# Tuning an antibody against a bacterial BFN domain protein

The target is a BFN domain-containing protein from a Candidatus Rokubacteria bacterium, and its sequence here may cover just one domain.

Target sequence: MDAPVSSKAAPAKMVHFLADLLTELRVPGTLVAVEVEDASYRVTLALAERGLAVYPLSAWDVSRSLRGDPAAREALGRTLARLVAGTAG

The site spans two helices, the loop leaving the first of them, and neighbouring strands and a turn. The binder is an antibody Fv. Residues marked VH or VL are the binder's, numbered sequentially along each chain, and unmarked residues are the target's.

Starting design: VH: QVQLQQSGAEVMKPGASVKISCKGTGYTFTNYNIEWVKQRPGHGLERIGEIFPVKGIANYNEKFRGKATFTADKSSKTAYMQLSSLTSEDSAVYYCARVNRPITGMDYWGQGTSVTVSS VL: DVLMTQTPLSLPVSLGDQASISCRSSQSFLSSSGKAYVEWYLQKPGQSPKLLIYKASNRASGVPDRFSGSGSGTDFTLKISRVEAEDLGVYYCFQYYNGKGTFGGGTKLEIK

Structure prediction before any mutation:
Amino acid sequence: MDAPVSSKAAPAKMVHFLADLLTELRVPGTLVAVEVEDASYRVTLALAERGLAVYPLSAWDVSRSLRGDPAAREALGRTLARLVAGTAG
Amino acid sequence: QVQLQQSGAEVMKPGASVKISCKGTGYTFTNYNIEWVKQRPGHGLERIGEIFPVKGIANYNEKFRGKATFTADKSSKTAYMQLSSLTSEDSAVYYCARVNRPITGMDYWGQGTSVTVSS
Amino acid sequence: DVLMTQTPLSLPVSLGDQASISCRSSQSFLSSSGKAYVEWYLQKPGQSPKLLIYKASNRASGVPDRFSGSGSGTDFTLKISRVEAEDLGVYYCFQYYNGKGTFGGGTKLEIK
């Protein structure tokens, strides 16, 4: 799988925020990378059954969550849990 | 009331495999992770890993990769741990525990399953 | 990866004493937000472990207020303001972060 030419590593603050959120929600998996691509973040998790999996998150939702909007944080957490738990592969 | 009921004690020979069950009742089984914990005689607690019951999404302590395998059956509300290639180092009491989301700890524990590996 | 070192290994007390148990992480897990995902468990003789404290300082439901947790960074403490007989057993700290979790080695609280 090739990374898009425009993708860049996310700022450390963002990586730590997402790792905190995954921890808080007990999402099974380990965050190994976060990359920025246009209007989204590409979040890479190491999963025991699947190896590495990449999940897109809206930059808007992440930004609102980082600024402390409780509803946005909760919605982002539910999205992460659904993507990890609900993926077909 | 929440209860985690584990299968009974096992006496096994080296090289065999064993499967331990953990049935969760009194709560919505699919809403919580199940953690597995090892305790050898005279030793402390050691985390093996966890499983989210939906479609076998698991995360293992690296020490137990290849030793332990987690599965879950939503219809019977039961989580399983299989231990392979048993040695005397696998003789222990094994616990399952329910993990809250959001994180507030392992709030209910099974009674433990003793596994003894003897020649 | 991370080691959780508990001290002391054994803590002899008289009933009614204050007890203090330390847990030190080999690295600061705490996120850049300063959150401490540390839990404390008590295992009484012949019983399964029981959750006492989560997120370093929050008492679990039904846990008496004589138990308190504190700490940040790499150093965490469980205090029992007045030890009762039902408090005897082995205490474990536990840290979980980013899919990885580790127990401390345990501290046995016992009568002098």
């Amino acid at each position: 799988m090739d990374a898009p030419v425009s993708s860049k590593a996310a700022p450390a603050k963002m990586v730590h925020f997402l790792a905190d959120l995954l921890t808080e929600l007990r999402v099974p998996g380990t965050l190994v990378a976060v990359e920025v691509e246009d209007a989204s973040y590409r979040v890479t998790l190491a999963l025991a059954e699947r190896g590495l999996a990449v999940y897109p998150l809206s930059a808007w939702d992440v930004s609102r969550s980082l600024r402390g909007d409780p509803a946005a944080r909760e919605a982002l957490g539910r999205t992460l849990a659904r993507l990890v738990a609900g993926t077909a592969g | 009331q929440v209860q985690l009921q584990q299968s009974g004690a096992e006496v096994m020979k080296p090289g065999a495999s064993v499967k331990i069950s953990c049935k969760g009742t009194g709560y919505t089984f699919t809403n919580y992770n199940i953690e597995w914990v090892k305790q050898r005689p005279g030793h402390g607690l050691e985390r093996i890993g966890e499983i989210f019951p939906v479609k076998g999404i698991a995360n293992y302590n690296e020490k137990f990769r290849g030793k332990a395998t987690f599965t879950a059956d939503k219809s019977s509300k039961t989580a399983y741990m299989q231990l392979s290639s048993l040695t005397s180092e696998d003789s222990a009491v094994y616990y399952c525990a329910r993990v809250n989301r959001p994180i507030t700890g392992m709030d209910y524990w099974g009674q433990g399953t003793s596994v003894t590996v003897s020649s | 990866d991370v080691l959780m070192t508990q001290t002391p290994l054994s803590l002899p007390v008289s009933l009614g004493d204050q007890a203090s148990i330390s847990c030190r992480s080999s690295q600061s897990f705490l996120s850049s937000s300063g959150k401490a995902y540390v839990e404390w468990y008590l295992q009484k003789p012949g019983q399964s472990p029981k959750l006492l404290i989560y997120k370093a300082s929050n008492r679990a439901s039904g846990v008496p207020d004589r138990f308190s947790g504190s700490g940040s960074g790499t150093d965490f403490t469980l205090k029992i303001s007045r030890v009762e007989a039902e408090d005897l057993g082995v205490y474990y700290c536990f840290q979980y972060y980013n899919g990885k979790g580790t127990f401390g080695g345990g501290t046995k609280l016992e009568i002098k």

All structures and binding effects here are computed, not measured. Each mutant is built on the incumbent, the best design so far, and compared with it.

## VH F52W, VL S33R and VL Y97W

Problem: VH F52 rests on P28 and A85, while VL S33 has no steady contact. VL Y97 lies over A19, D20 and T23 and hydrogen-bonds to D20. What do larger side chains do here?

Solution: They bring a predicted gain, and this mutant becomes the incumbent. VH W52 additionally reaches A81, VL R33 grazes D20, and VL W97 keeps the D20 hydrogen bond. Broad rings plausibly suit these small target side chains, though no swap can be credited alone.

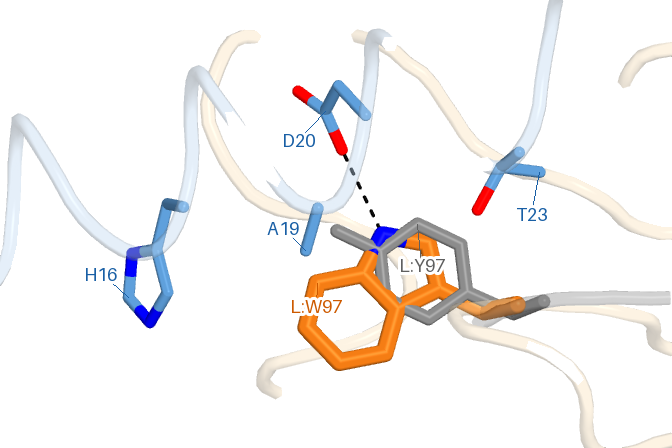
VL Y97W beside H16, A19, D20 and T23, with the old side chain gray, the new one orange and the target's residues blue. The close-ups each come from a single predicted structure, whose polar contacts are dashed; the description keeps to bonds found in a majority of the models.

## VL Y37W and VL Y96D

Problem: VL Y37 covers D20, T23 and E24 and hydrogen-bonds to E24. VL Y96 sits against T23 and R26. Can tryptophan and aspartate stand in for these tyrosines?

Solution: The predicted loss is large, and the mutant cannot be placed reliably on the target. Tryptophan lacks the hydroxyl, and aspartate trades a ring for a charge near an acidic helix, so either may be responsible.

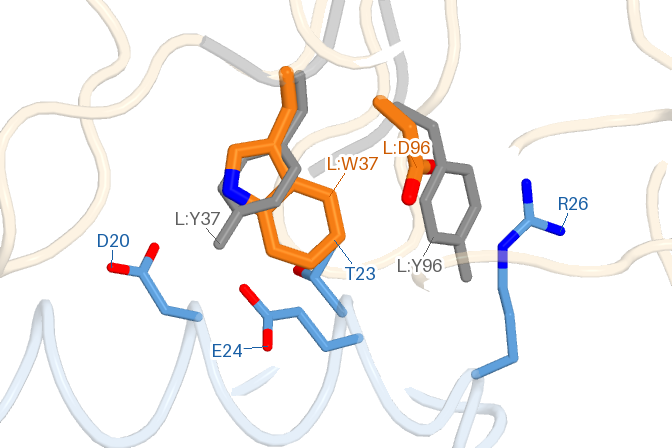
VL Y37W and VL Y96D overlaid on the incumbent's pose, with D20, T23, E24 and R26.

## VL N98F and VL G99Y

Problem: VL N98 contacts A19, T30 and L31. Its backbone hydrogen-bonds to T23 and T30, and it also bonds to the L31 backbone. VL G99 skims G29 and T30. How do two aromatic rings fare?

Solution: A large predicted loss follows, with no trustworthy binding geometry. The rings probably crowd a loop that runs close to the target's strand.

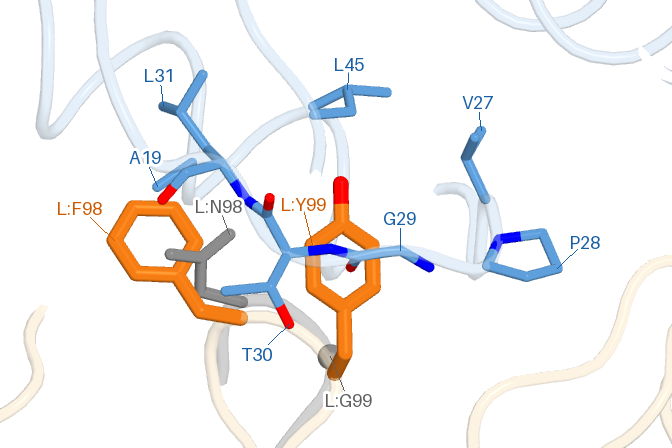
VL N98F and VL G99Y overlaid on the incumbent's pose, with A19, V27, P28, G29, T30, L31 and L45.

## VH K55Y and VL K55S

Problem: VH K55 leans on A85, and VL K55 only brushes E24. What happens when both lysines go?

Solution: The result is a predicted gain, and both swaps carry forward. VH Y55 stays on A85, while VL S55 makes no lasting contact. VH I57 picks up A85 and VH P102 picks up E24, although some hydrogen bonds disappear. A ring may suit the alanine surface better than lysine, but the two effects are not separated.

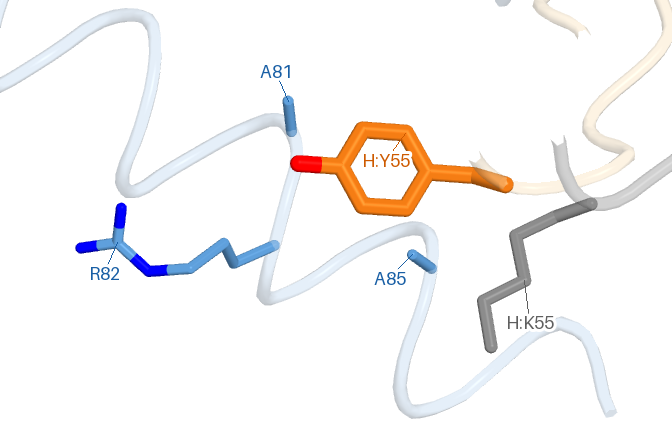
VH K55Y beside A81, R82 and A85.

## VH I57M, VH P102L and VH I103N

Problem: VH I57 nestles against P28, V84 and A85, and VH P102 against E24. VH I103 contacts E24 and R26 and shares a backbone-to-backbone hydrogen bond with E24. What does replacing all three do?

Solution: This mutant shows a large predicted loss. VH M57 trades V84 for R50 and A88, while VH L102 and VH N103 lose steady contact. Removing the proline and isoleucine may unsettle CDR-H3, the third VH binding loop.

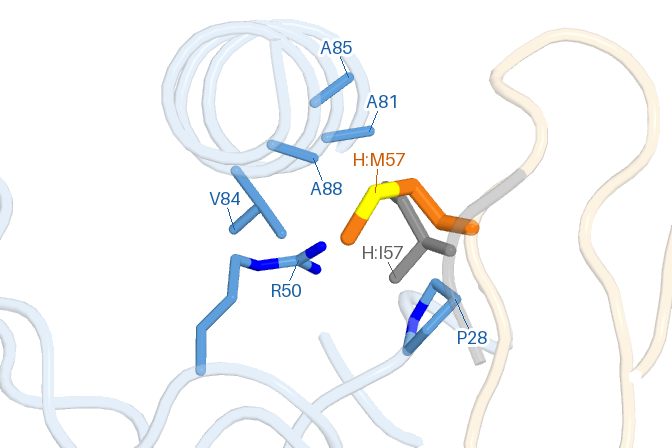
VH I57M among P28, R50, A81, V84, A85 and A88.

## VH P102V and VH I103D

Problem: VH P102 and VH I103 both lie against E24, and the isoleucine also reaches R26. Do valine and aspartate serve them differently?

Solution: A predicted loss results, of moderate size. Neither new residue holds on to the target, and the backbone bond to E24 goes. Aspartate could pair with R26 in principle, but repulsion from E24 or a changed loop shape may prevent it.

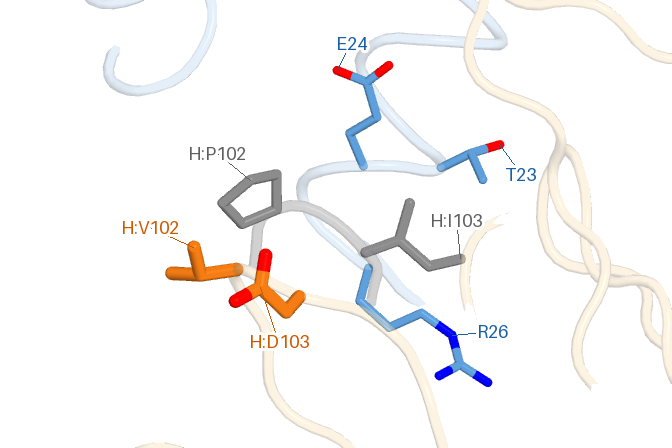
VH I103D and VH P102V near T23, E24 and R26.

## VH N31D and VH A58F

Problem: VH N31 has no stable target contact, and VH A58 just reaches P28 and A48. What comes of adding an acid and a ring?

Solution: A predicted gain makes this the new incumbent. VH F58 settles on A48 and E49, and VH N59 gains a hydrogen bond to the A48 backbone. Since VH D31 makes no steady contact, the ring is the likelier cause, though it is not tested alone.

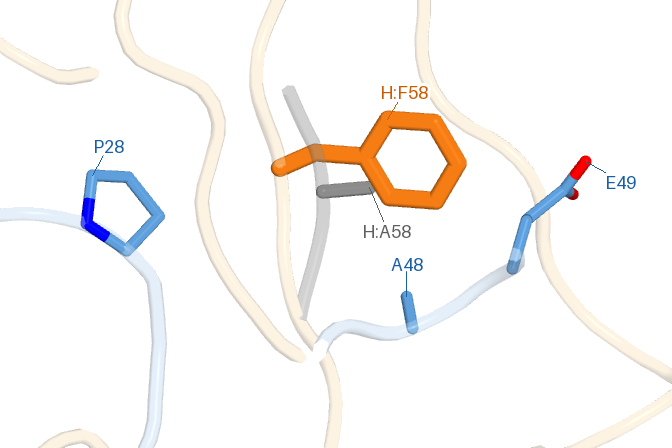
VH A58F beside P28, A48 and E49.

## VH R101E and VL S31R

Problem: VH R101 lies on L25 and hydrogen-bonds to the backbones of L25 and R26. VL S31 lightly touches H16 and D20. Does rearranging the charges matter?

Solution: The mutant suffers a large predicted loss. VH E101 only grazes E24, L25 and R26, VL R31 finds no steady partner, and VH I103 loses its backbone bond. Carbonyl oxygens at a helix end welcome hydrogen-bond donors, so glutamate is probably a poor substitute for arginine.

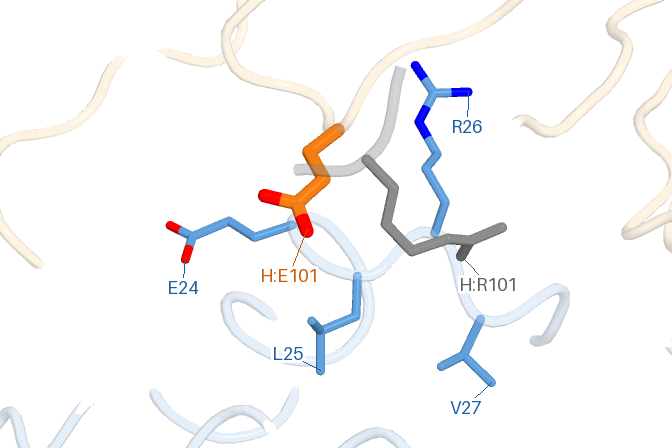
VH R101E beside E24, L25, R26 and V27.

## VL L30Y and VL S31G

Problem: VL L30 hydrogen-bonds to H16 through its backbone, and VL S31 skirts H16 and D20. What if one grows and the other shrinks?

Solution: Predicted binding is essentially unchanged, so the incumbent stays. VL Y30 keeps the bond and VL G31 keeps the light contacts, which suggests that the backbone does the work here.

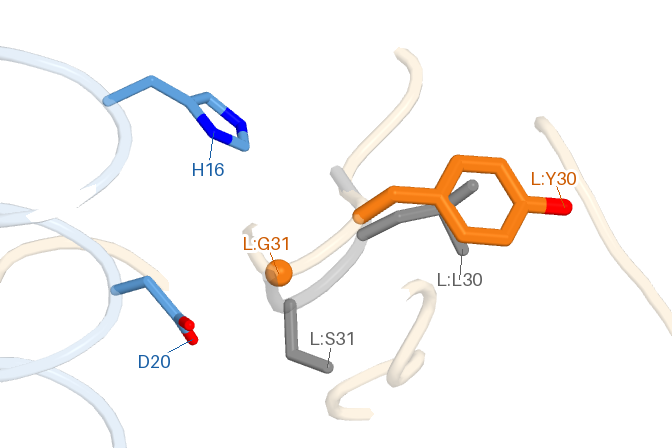
VL L30Y and VL S31G near H16 and D20.

## VH F58Y and VL Y37M

Problem: VH F58 covers A48 and E49. VL Y37 now hydrogen-bonds to D20 and rests on T23. What follows from adding a hydroxyl to the first and making the second methionine?

Solution: The pair gives a predicted loss. VH Y58 retains only A48, and VL M37 merely brushes T23 and E24. Methionine cannot replace the tyrosine's hydrogen bond, a plausible cost, though either swap may contribute.

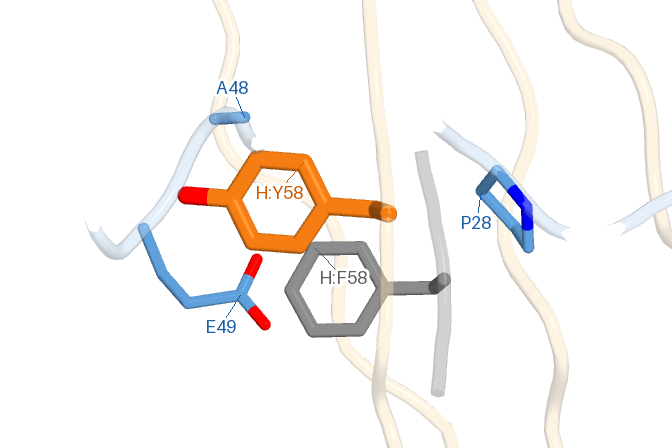
VH F58Y beside P28, A48 and E49.

## VH T30D and VL S31G

Problem: VH T30 has no steady target contact, and VL S31 sits at the fringe of H16 and D20. How does an added acid combine with glycine?

Solution: There is no clear predicted gain or loss, and neither swap is kept. VH D30 remains out of contact and VL G31 still skims the same residues, so the target probably senses little difference.

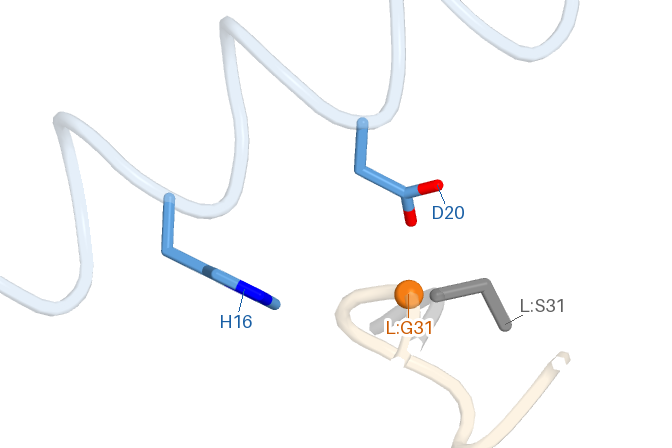
VL S31G near H16 and D20.

## VL S31G and VL A56V

Problem: VL S31 makes glancing contact with H16 and D20, while VL A56 makes nothing lasting. What does glycine do alongside valine?

Solution: The prediction stays level, as does the incumbent. VL V56 does not engage the target, and VL G31 behaves as before. With three different partners giving the same result, the serine side chain looks dispensable.

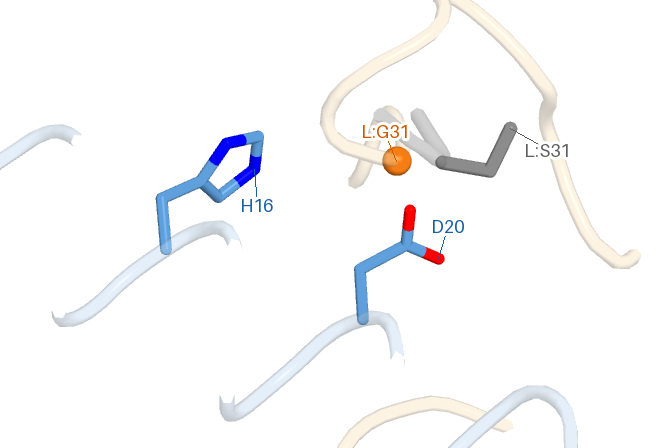
VL S31G with H16 and D20.

## VH R101M and VL N98Q

Problem: VH R101 bonds to the L25 and R26 backbones. VL N98 bonds to T23, T30 and the L31 backbone. Can side chains of similar shape take over?

Solution: The outcome is a large predicted loss. VL Q98 preserves its hydrogen bonds, whereas VH M101 rests on L25 and R26 without forming any. VH F58 also slips off A48. As with glutamate, the missing arginine donors are the leading suspect, but the longer glutamine is not cleared.

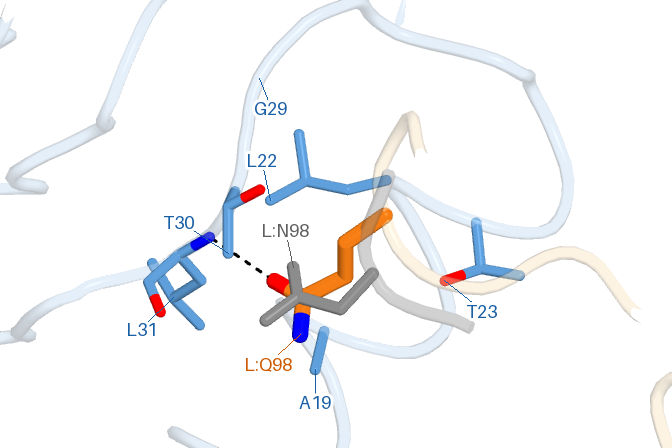
VL N98Q among A19, L22, T23, G29, T30 and L31.

## VH N59F and VL W97N

Problem: VH N59 lies on P28 and G29 and hydrogen-bonds to the A48 backbone. VL W97 spreads over H16, A19, D20 and T23. What if the amide becomes a ring and the ring an amide?

Solution: The predicted loss is large, and the complex has no dependable arrangement. Phenylalanine cannot supply the amide's hydrogen bond and asparagine covers far less helix, so both are plausible causes.

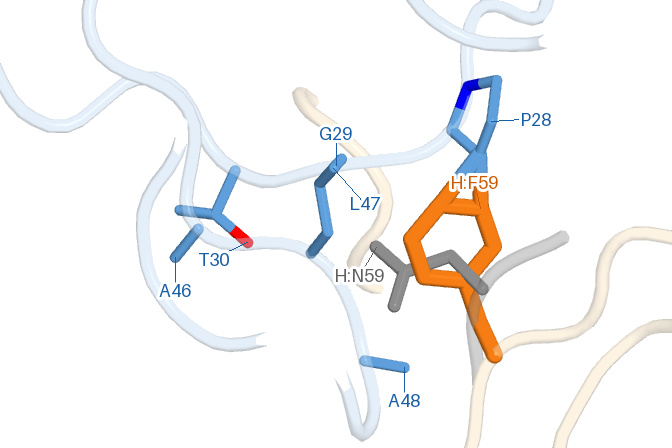
VH N59F near P28, G29, T30, A46, L47 and A48.

## VH F58V, VH P102R and VL G99Q

Problem: VH F58 presses on A48 and E49, VH P102 meets E24, and VL G99 grazes G29 and T30. How do valine, arginine and glutamine compare?

Solution: Together they cause a large predicted loss. VH V58 scarcely reaches E49, and VH R102 forms no salt bridge with E24. VL Q99 bonds to the L22 and V27 backbones, but VH E50 and VH N59 come off P28. The lost packing seems to outweigh the new bonds.

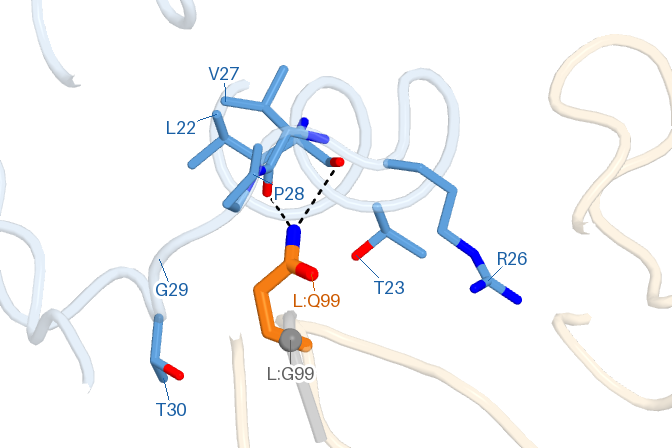
VL G99Q among L22, T23, R26, V27, P28, G29 and T30.

## VH E50D and VL G99S

Problem: VH E50 forms a salt bridge with R26 and touches P28, while VL G99 passes close to G29 and T30. What do two conservative swaps change?

Solution: Small as they are, they produce a large predicted loss. VH D50 keeps the salt bridge but leaves P28, and VL S99 bonds to the V27 and G29 backbones. Meanwhile VH N59 loses its bond to A48, and VH R101 its bond to L25. A shorter acid or an added side chain may shift a tight fit.

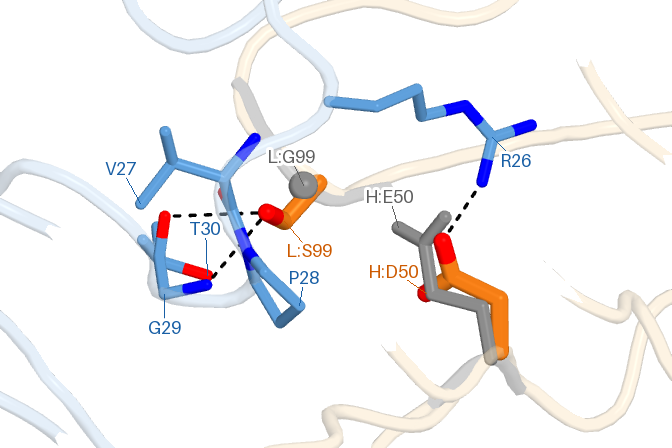
VL G99S and VH E50D beside R26, V27, P28, G29 and T30.

## The resulting design

The best design is the incumbent established by VH N31D and VH A58F. It also carries VH F52W, VH K55Y, VL S33R, VL K55S and VL Y97W. Its predicted gain over the start is large, and its interface is modelled with confidence.

Final design: VH: QVQLQQSGAEVMKPGASVKISCKGTGYTFTDYNIEWVKQRPGHGLERIGEIWPVYGIFNYNEKFRGKATFTADKSSKTAYMQLSSLTSEDSAVYYCARVNRPITGMDYWGQGTSVTVSS VL: DVLMTQTPLSLPVSLGDQASISCRSSQSFLSSRGKAYVEWYLQKPGQSPKLLIYSASNRASGVPDRFSGSGSGTDFTLKISRVEAEDLGVYYCFQYWNGKGTFGGGTKLEIK

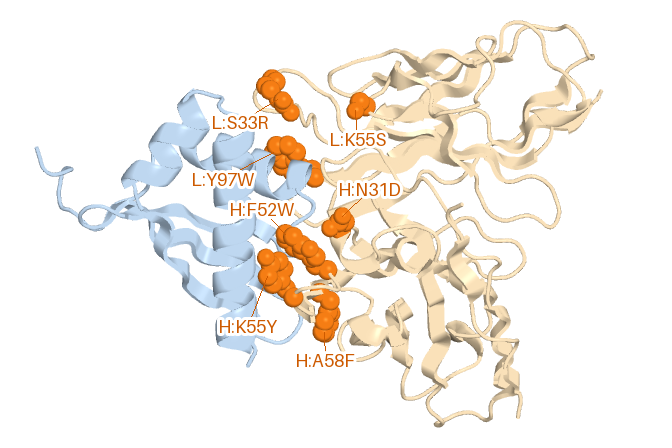
The whole final complex, with the target pale blue, the binder pale orange and side chains that differ from the start as orange spheres.

## What this target wants

The predictions favor a polar core around R26, with salt bridges from VH E35 and VH E50 and hydrogen bonds to the target backbone from VH N33 and VH R101. VH P102 and VH I103 hold CDR-H3 against E24, and the amides of VH N59 and VL N98 bond to the backbone at A48 and L31.

Around that core, they favor aromatic cover: VH W52 and VH Y55, joined by VH I57, across P28 and the A81 to A85 helix face; VH F58 on A48 and E49; and VL Y37, VL Y96 and VL W97 along the helix carrying D20 and T23. VL R33 pairs with E24 in the final model. The side chains at VL positions 30 and 31 appear to contribute little.

The predictions disfavor removing the donors of VH R101, replacing the VH P102 and VH I103 pair, shrinking the contacting rings, shortening VH E50, and giving VL G99 a side chain. These swaps all come in combinations, so the warnings are inferences, strongest where different mutants agree.